# Mutating a nanobody against an FkbM family methyltransferase

A tryptophan sits in a loop one residue from the end of the target, an FkbM family methyltransferase from Alphaproteobacteria. Beside it, helices bearing alanines, leucines and charged side chains form much of the binding site. All structures and binding effects described here are computed predictions rather than measurements.

Target sequence: MADYKPRTLVEKALDRLQHLDNRIGHSAARKLGRRYRKRAADDFAAVLQTIGPGDIVFDLGANVGEVTQLFAATGATVHAFEPDPVTFAHLETNVGALPNVVLHAQAVGAERGTVKLMRSKGFMSDFARYSVASTVIFDTARVDPALTVEVEMVSFRDIVELAKGRIALVKMDIEGAELQILDMLADAPDLLARIDTLFVETHQHLRPADTQHILKLREWAASFAQPDINLHWH

Starting nanobody: QVQLQESGGGLVQAGGSLRLSCAASGSDVDEYFMTWYRQAPGKQREWVATMTPSGYVIYASSVEGRFTLSRDNAKNTVYLQMNSLKPEDTAVYYCNLFEDGVSYWGQGTQVTVSS

Computed backbone of the complex, before any changes:
Amino acid sequence: MADYKPRTLVEKALDRLQHLDNRIGHSAARKLGRRYRKRAADDFAAVLQTIGPGDIVFDLGANVGEVTQLFAATGATVHAFEPDPVTFAHLETNVGALPNVVLHAQAVGAERGTVKLMRSKGFMSDFARYSVASTVIFDTARVDPALTVEVEMVSFRDIVELAKGRIALVKMDIEGAELQILDMLADAPDLLARIDTLFVETHQHLRPADTQHILKLREWAASFAQPDINLHWH
Amino acid sequence: QVQLQESGGGLVQAGGSLRLSCAASGSDVDEYFMTWYRQAPGKQREWVATMTPSGYVIYASSVEGRFTLSRDNAKNTVYLQMNSLKPEDTAVYYCNLFEDGVSYWGQGTQVTVSS
């Protein structure tokens, strides 16, 4: 696992500043996260090299399947989740013929339900640019119906039951739902015991108000010998 | 603005070799995942190989041992060395850079392998 401690004078300064609950602290946390991005990619690649046939991996927020294809190349059974029907059609085109990939047209959250995804304004006209900007919405006061789609959400507990053993790797890149799932996992040792490695994009750059919450979750994640939990994924 | 320019495609006999290049501008090839895809007529786009920022490479089983993905950071370019080419390698090859949730694609370069 890569070392997520500051090494340079700039990184050490950013590390001290990131704990301020203001614009300076939030900017420092984003800048430090960008510097750790290469380490997170290396850690992810190292984990992929340990995975093979017979293993089970989950791709939560698969989008058009770029990471799904990396998982499939290991020979593991891949469960890929993408709730937006337009994006899912692209995912199916890109990876649907791979024999070790199982596709799920559902959002993943802490609880079951029906949720709204808010697409960006360019979603239909420039899909490649804007498909990655969709966000799960829990606050209906900010919903723009022209930009939303209603999708089924399954719980993280439900998807763990798809595996008949240990889950080698979970990648979670589901803007709007990841922090709620992590909060639930902090109180769910039975679910944590099922997972070897978890990578989560926290979308810190899009949610500066969540910076202190994310920093606390990183401290919580660092407290585990097992599972390995990486909250520096981008 | 991120731009990718592929080159090096062409016609080659089976068993031959080609080297594809993807020159990037507007972003650094050693900061993000760099991927080659290919698409044959009438088929789904197929993943070929991916390089991580650190230089780790993962290959599709269909090309492992025959293709080598490398990069030159000074030229901001990735290379796909294709050896022992087969007619089934015939496709348009696309370079991809994935930056901050956005995929950038080149225009593609045609590789044709004759028997």
């Amino acid at each position: 696992m890569a070392d997520y401690k500051p090494r340079t004078l700039v990184e050490k300064a950013l590390d001290r500043l990131q704990h301020l609950d203001n614009r300076i602290g939030h900017s420092a946390a984003r800048k430090l996260g960008r510097r750790y991005r290469k380490r997170a990619a290396d850690d992810f690649a190292a984990v992929l090299q340990t995975i093979g046939p017979g293993d089970i991996v989950f791709d939560l927020g698969a989008n058009v399947g770029e990471v799904t294809q990396l998982f499939a190349a290991t020979g593991a059974t891949v469960h890929a989740f993408e709730p937006d029907p337009v994006t899912f059609a692209h995912l199916e085109t890109n990876v649907g013929a791979l024999p070790n990939v199982v596709l799920h047209a559902q959002a993943v959250g802490a609880e079951r339900g029906t949720v709204k995804l808010m697409r960006s304004k360019g979603f239909m006209s420039d899909f490649a640019r804007y498909s990655v900007a969709s966000t799960v919405i829990f606050d209906t006061a900010r919903v723009d119906p022209a930009l939303t789609v209603e999708v089924e959400m399954v719980s993280f507990r439900d998807i763990v039951e798809l595996a008949k053993g240990r889950i080698a790797l979970v990648k979670m890149d589901i803007e709007g739902a990841e922090l709620q799932i992590l909060d639930m996992l902090a109180d769910a040792p039975d679910l944590l015991a099922r997972i070897d490695t978890l990578f989560v994009e926290t979308h810190q750059h899009l949610r500066p108000a969540d910076t202190q919450h994310i920093l606390k979750l990183r401290e919580w994640a660092a407290s585990f010998a097992q599972p390995d939990i990486n909250l520096h994924w981008h | 603005q991120v731009q990718l320019q592929e080159s090096g495609g062409g016609l080659v006999q089976a068993g031959g070799s080609l080297r594809l290049s993807c020159a990037a501008s507007g972003s650094d090839v050693d900061e993000y995942f760099m991927t080659w895809y290919r698409q044959a007529p009438g088929k789904q786009r197929e993943w070929v190989a991916t390089m991580t920022p650190s230089g780790y490479v993962i290959y599709a089983s269909s090309v492992e041992g025959r293709f080598t993905l490398s990069r030159d950071n000074a030229k901001n370019t990735v290379y796909l060395q294709m050896n022992s080419l087969k007619p089934e390698d015939t496709a348009v090859y696309y370079c991809n850079l994935f930056e901050d949730g956005v995929s950038y694609w080149g225009q593609g370069t045609q590789v044709t392998v004759s028997s």

Numbering is sequential along each chain, with no antibody scheme. Initially, binder F33 in CDR1 rests against target A41 and W233, CDR2 follows the target helix from K38 to Q49, framework W47 covers target L70 and A73, and CDR3 reaches target E66 and V132. Each step mutates the best design so far, called the parent.

## Step 1: P53W

Does P53W strengthen binding?

Result: No, predicted binding gets weaker, and the parent stays.

Binder P53 in CDR2 lies against target K38 and A41. With tryptophan there, the binder cannot be placed reliably. A plausible reason is that a spot so close to the helix has no room for an indole ring.

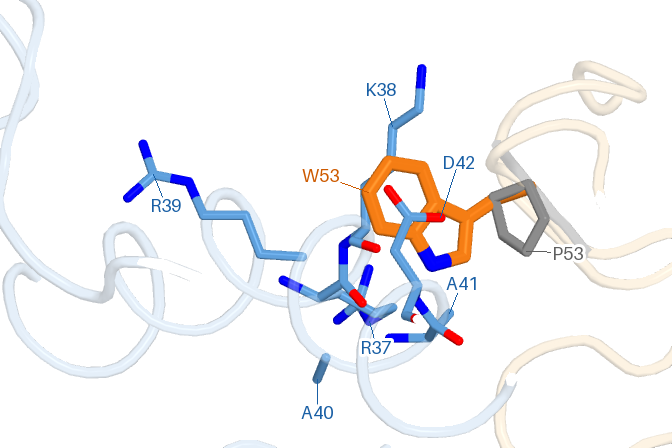
P53W overlaid on the parent's pose near target K38, A41 and D42, with the old side chain gray, the new one orange and target residues blue. Only one of the repeated predictions is pictured each time, with dashes for its possible hydrogen bonds; the discussion ignores those that don't recur across predictions.

## Step 2: E31D/D100S/V102L

Is E31D/D100S/V102L worth making?

Result: Probably, yes. A gain in binding is predicted, and this becomes the parent.

In CDR1, E31 has no stable partner, whereas D31 forms a salt bridge with target K38. In CDR3, position 100 trades a glancing contact with target R37 for one with H234. Binder V102 packs against target V132, while L102 only grazes target R129. The salt bridge may help, but the pose also shifts, and no single mutation can take the credit.

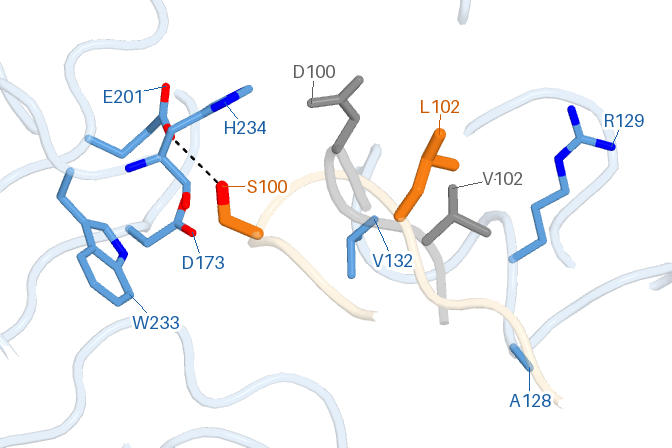
V102L and D100S, with target R129, V132, W233 and H234.

## Step 3: F33W/G101S

Where does F33W/G101S belong: stronger binder, weaker binder or no change?

Result: Stronger binder, by prediction. Both mutations carry forward.

Binder W33 keeps the phenylalanine's contacts with target A41 and W233 and adds F44 and L70, suggesting that the larger ring fills this hydrophobic patch better. Position 101 skims target V132 before and after. Elsewhere, the backbone of binder D30 gains a hydrogen bond to target K38, and binder Q44 engages target N94 and A97. The two mutations' effects are not separated.

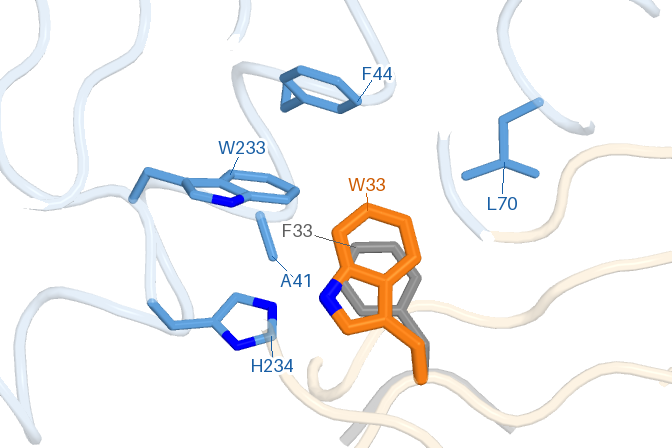
F33W among target A41, F44, L70 and W233.

## Step 4: Y56L

Does Y56L weaken the interaction?

Result: No, the modelled interaction is essentially unaffected. The parent is kept.

Binder Y56 in CDR2 rests on target A45 and Q49, while leucine only brushes A45. The ring's extra contact apparently adds little in this parent.

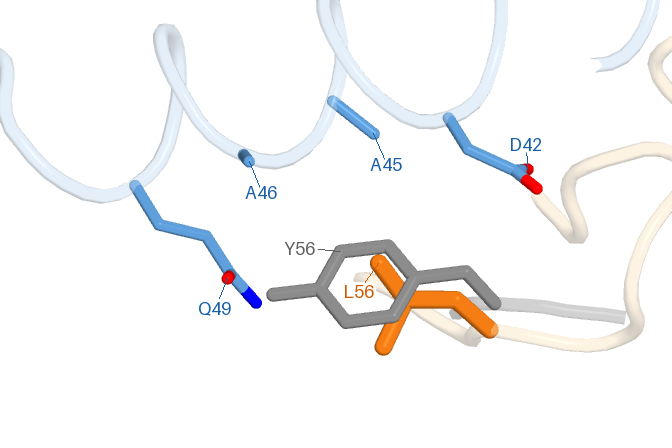
Y56L beside target D42, A45, A46 and Q49.

## Step 5: T50I/L102D

What is the verdict on T50I/L102D: tighter, looser or the same?

Result: Looser, as computed. Neither mutation is kept.

Binder position 50 in CDR2 meets target L70 with either side chain, and position 102 stays at the fringe of target V132. Binder Q44 loses its hydrogen bond to the backbone of target N94. Added bulk or added charge could be responsible, but the local contacts do not explain the loss.

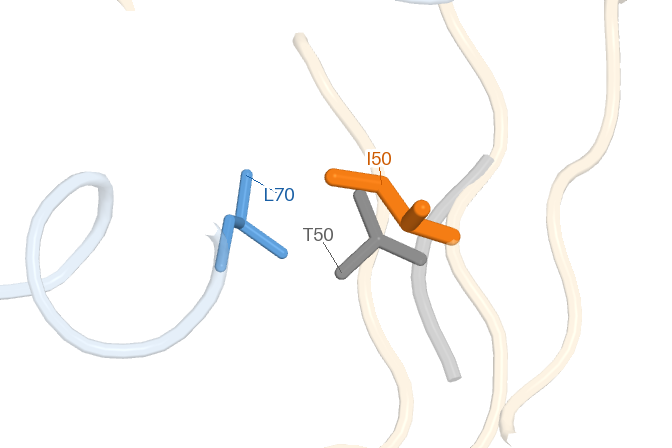
T50I next to target L70.

## Step 6: W33I

Does W33I improve the binder's hold?

Result: No, predicted binding gets much weaker. W33 stays.

Binder W33 spans target A41, F44, L70 and W233, and the isoleucine variant finds no dependable pose. A short, branched side chain probably cannot bridge residues that a broad aromatic ring touches together, so being hydrophobic seems insufficient here.

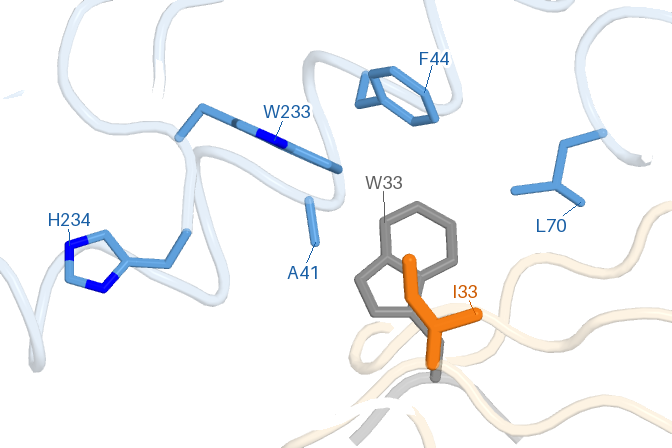
W33I with target A41, F44, L70 and W233.

## Step 7: Y104P

Is Y104P a worthwhile change?

Result: Probably not; binding is predicted to fall, and the parent stands.

Binder Y104 in CDR3 only grazes target R129, and proline makes no lasting contact. Binder F98 and E99 gain contacts with target L70 and E66 respectively, but framework Y37 and Q44 lose theirs with target Q69, N94 and A97. Proline may reshape the base of the loop and so unseat the framework.

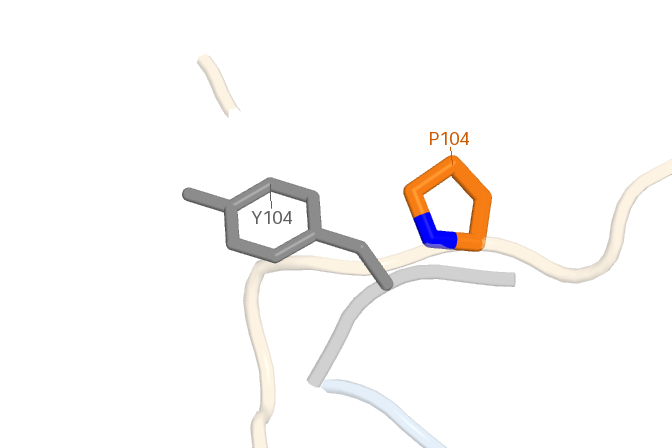
Y104P, with the parent overlaid on the new pose and no target residue near enough to draw.

## Step 8: T52R

Does T52R count as a stronger binder, a weaker binder or no change?

Result: A far weaker binder in the prediction, so it is dropped.

Binder T52 in CDR2 hydrogen-bonds to target D42. Arginine could in principle pair with that acid, yet no convincing pose emerges. The space probably suits a short hydroxyl side chain and excludes a long one, however complementary its charge.

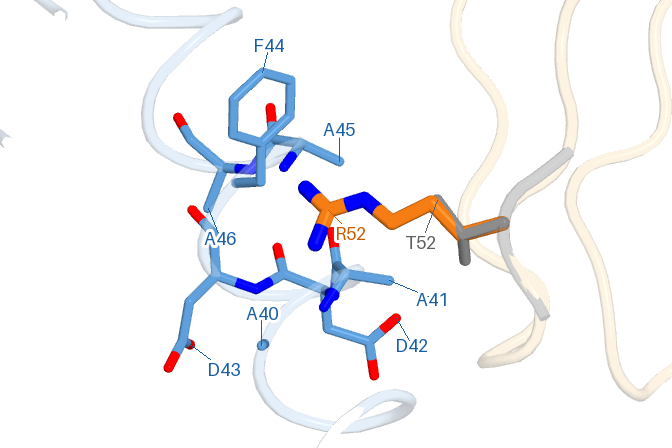
T52R overlaid on the parent's pose near target A41, D42 and A45.

## Step 9: T52R/S101I

Does T52R/S101I weaken the interaction?

Result: Yes, it is predicted to weaken it greatly. The parent is unchanged.

In the parent, T52 bonds to target D42 and S101 lightly touches target V132. The variant has no trustworthy placement. Since T52R alone causes a large loss, this says little about S101I except that it offers no rescue.

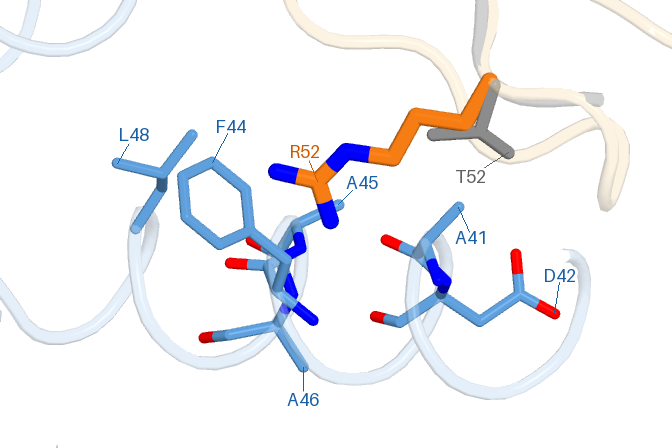
T52R from the double mutant, overlaid on the parent's pose near target D42, F44, A45 and L48.

## Step 10: S54G/V57P

Is binding tighter, looser or the same with S54G/V57P?

Result: Tighter, as modelled. This is the new parent.

In CDR2, S54 gives up a hydrogen bond to target D42, leaving glycine just touching target K38 and D42. Position 57 has no steady contact either way. Binder D30 and D31 gain salt bridges to target K38 and R34 respectively, while binder Q44 loses hydrogen bonds to target T93 and N94, and binder E99 loses a salt bridge to target R37. Glycine permits unusual backbone angles and proline restricts them, so together they may favor a better-fitting loop.

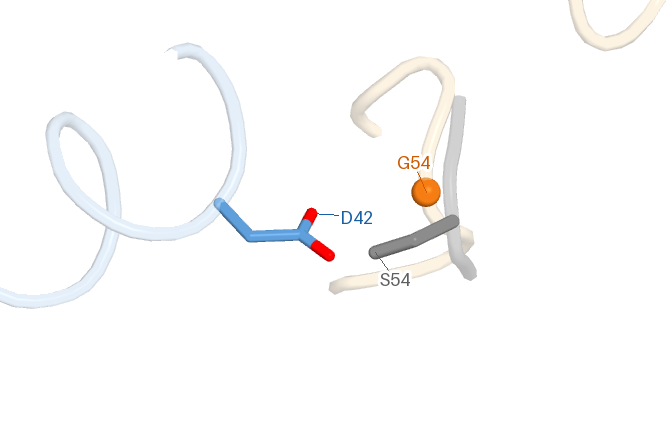
S54G beside target D42.

## Step 11: D30N/P53E/Y56V

Does D30N/P53E/Y56V strengthen binding?

Result: No, binding is expected to get far weaker. All three are discarded.

In the parent, D30 pairs with target K38, P53 sits on target A41, and Y56 covers target A45 and Q49. The variant cannot be positioned with confidence. It removes a paired charge, puts an acid near target D42 and shrinks a packing side chain, any of which might contribute.

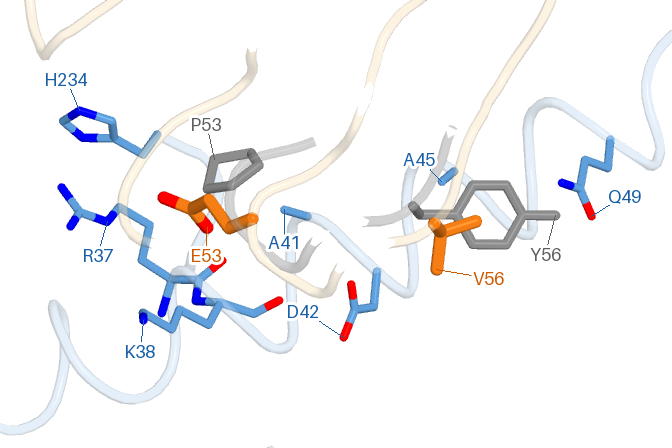
Y56V and P53E, with target K38, A41, D42, A45 and Q49.

## Step 12: I58L

Is I58L worth adopting?

Result: Probably, yes. Binding is predicted to rise, and L58 joins the parent.

Binder I58 in CDR2 contacts target A45, whereas leucine also reaches target Q49 and L70. Nearby, binder Y56 adds packing against target D42 and A46. Leucine is the same size as isoleucine but branches farther from the backbone, which seems to suit the space between these helices.

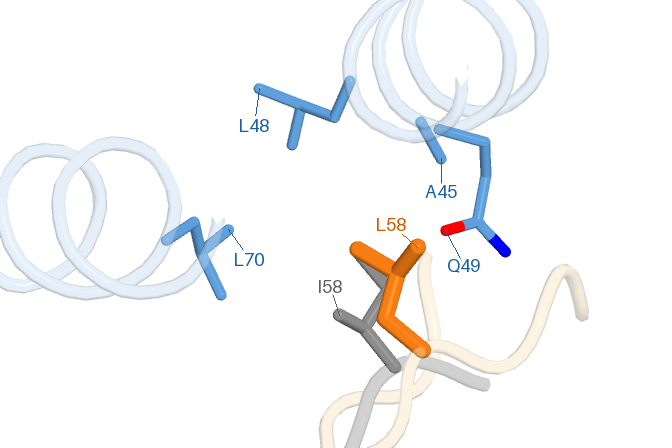
I58L among target A45, L48, Q49 and L70.

## Step 13: P57V/L102S

Which bin takes P57V/L102S: stronger, weaker or no change?

Result: No change is predicted, and the parent remains.

Binder position 57 still has no regular partner. L102 packs against target R129, while serine merely brushes R129 and V132, and binder S101 loses its packing on target V132. Neither P57 nor L102 appears essential, although opposing effects could cancel.

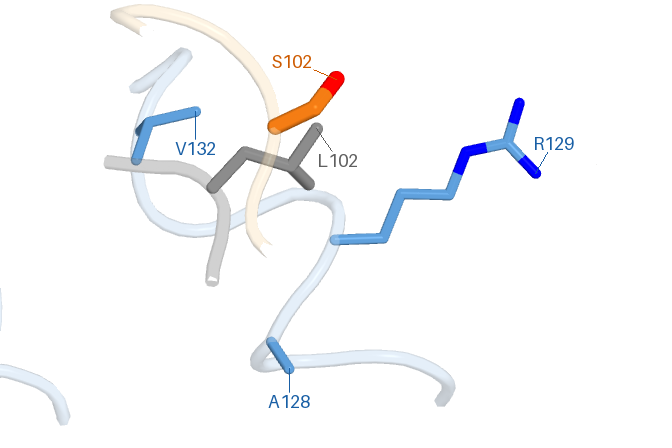
L102S near target A128, R129 and V132.

## Step 14: F98N

Does F98N loosen the interaction?

Result: Yes, the computed interaction weakens sharply. F98 is retained.

Binder F98 in CDR3 lies on target E66 and V67. Asparagine hydrogen-bonds to E66, and CDR3 finds new contacts with target R129, Y130 and R142. However, binder W33 and T50 leave target L70, and binder E99 loses its bond to target H234. The new contacts apparently cannot replace a ring that supports the surrounding hydrophobic packing.

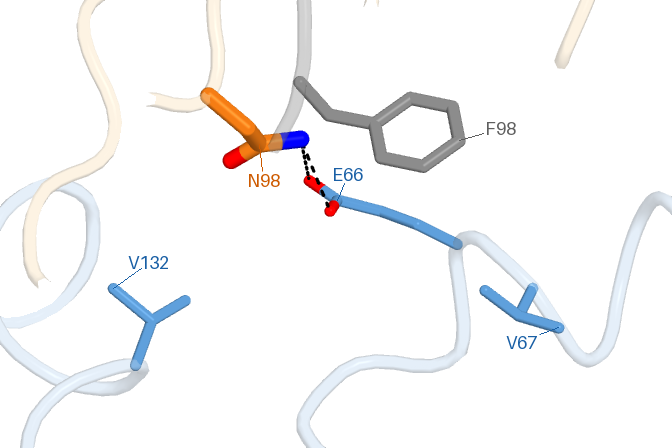
F98N with target E66, V67 and V132.

## Step 15: Y56V/F98P

What is the call on Y56V/F98P: tighter, looser or the same?

Result: Much looser, by prediction. The parent stays.

Binder V56 keeps target D42 and A45 but loses A46 and Q49. P98 scarcely reaches target E66 and loses V67. Despite new CDR2 contacts with target K38 and D42, binder W33 and T50 again part from target L70. The resemblance to step 14 points to the missing phenylalanine, though Y56V is never tested alone.

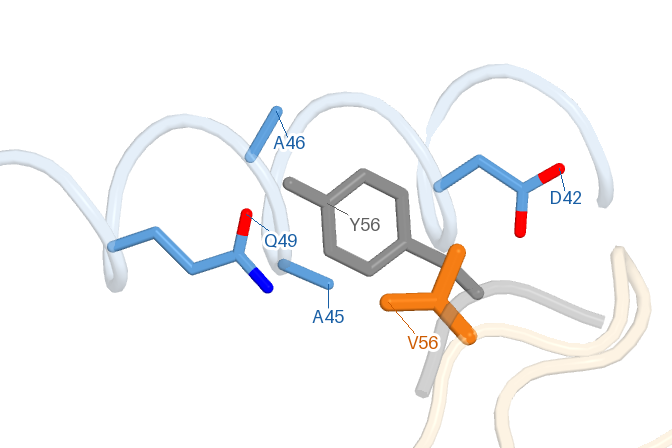
Y56V beside target D42, A45, A46 and Q49.

## Step 16: L58I/S101G

Does L58I/S101G make binding stronger?

Result: No, modelled binding gets weaker, and both reversions are rejected.

Binder I58 retains target A45 but gives up Q49 and L70. In this parent, S101 hydrogen-bonds to target N63 and, through its backbone, to target S131, while packing against N63 and V132. Glycine leaves only faint contacts. Step 12 suggests a cost at position 58, but the serine's share is not isolated.

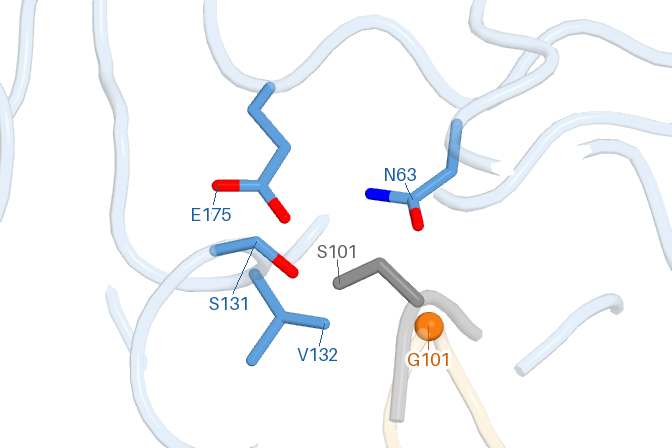
S101G near target N63, S131, V132 and E175.

## What this target wants from a binder

The best design comes from step 12. It carries E31D/F33W/S54G/V57P/I58L/D100S/G101S/V102L and is predicted to bind far better than the start, with a confidently modelled interface.

Final sequence: QVQLQESGGGLVQAGGSLRLSCAASGSDVDDYWMTWYRQAPGKQREWVATMTPGGYPLYASSVEGRFTLSRDNAKNTVYLQMNSLKPEDTAVYYCNLFESSLSYWGQGTQVTVSS

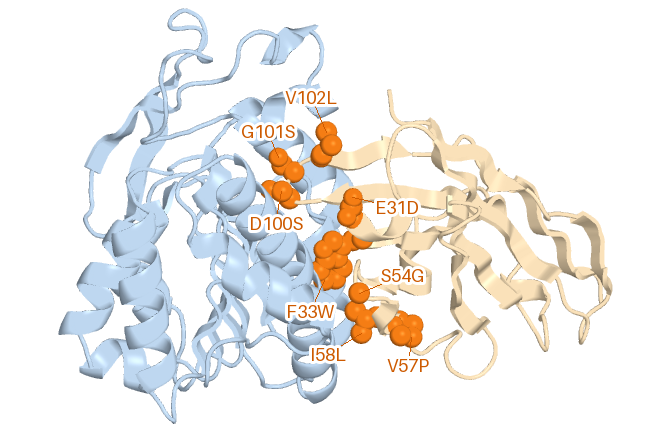
The final complex, with the target pale blue, the binder pale orange and side chains that differ from the start as orange spheres.

The predictions favor aromatic anchors: binder W33 against target A41, L70 and W233, and binder F98 against target E66 and V67. Along the target's A41–Q49 helix, they favor compact binder residues, with T52 bonding to target D42 and P53 resting on target A41, and they prefer leucine to isoleucine at binder position 58.

Support is less direct for an acid at binder position 30 facing target K38, glycine at 54, and serine at 101 facing target N63, since these change only in combinations. Binder positions 57 and 102 show some tolerance, and 56 accepts leucine in the parent tested.

The predictions argue against bulky side chains at binder positions 52 and 53, proline at 104, and losing the ring at 33 or 98, even in exchange for a new hydrogen bond.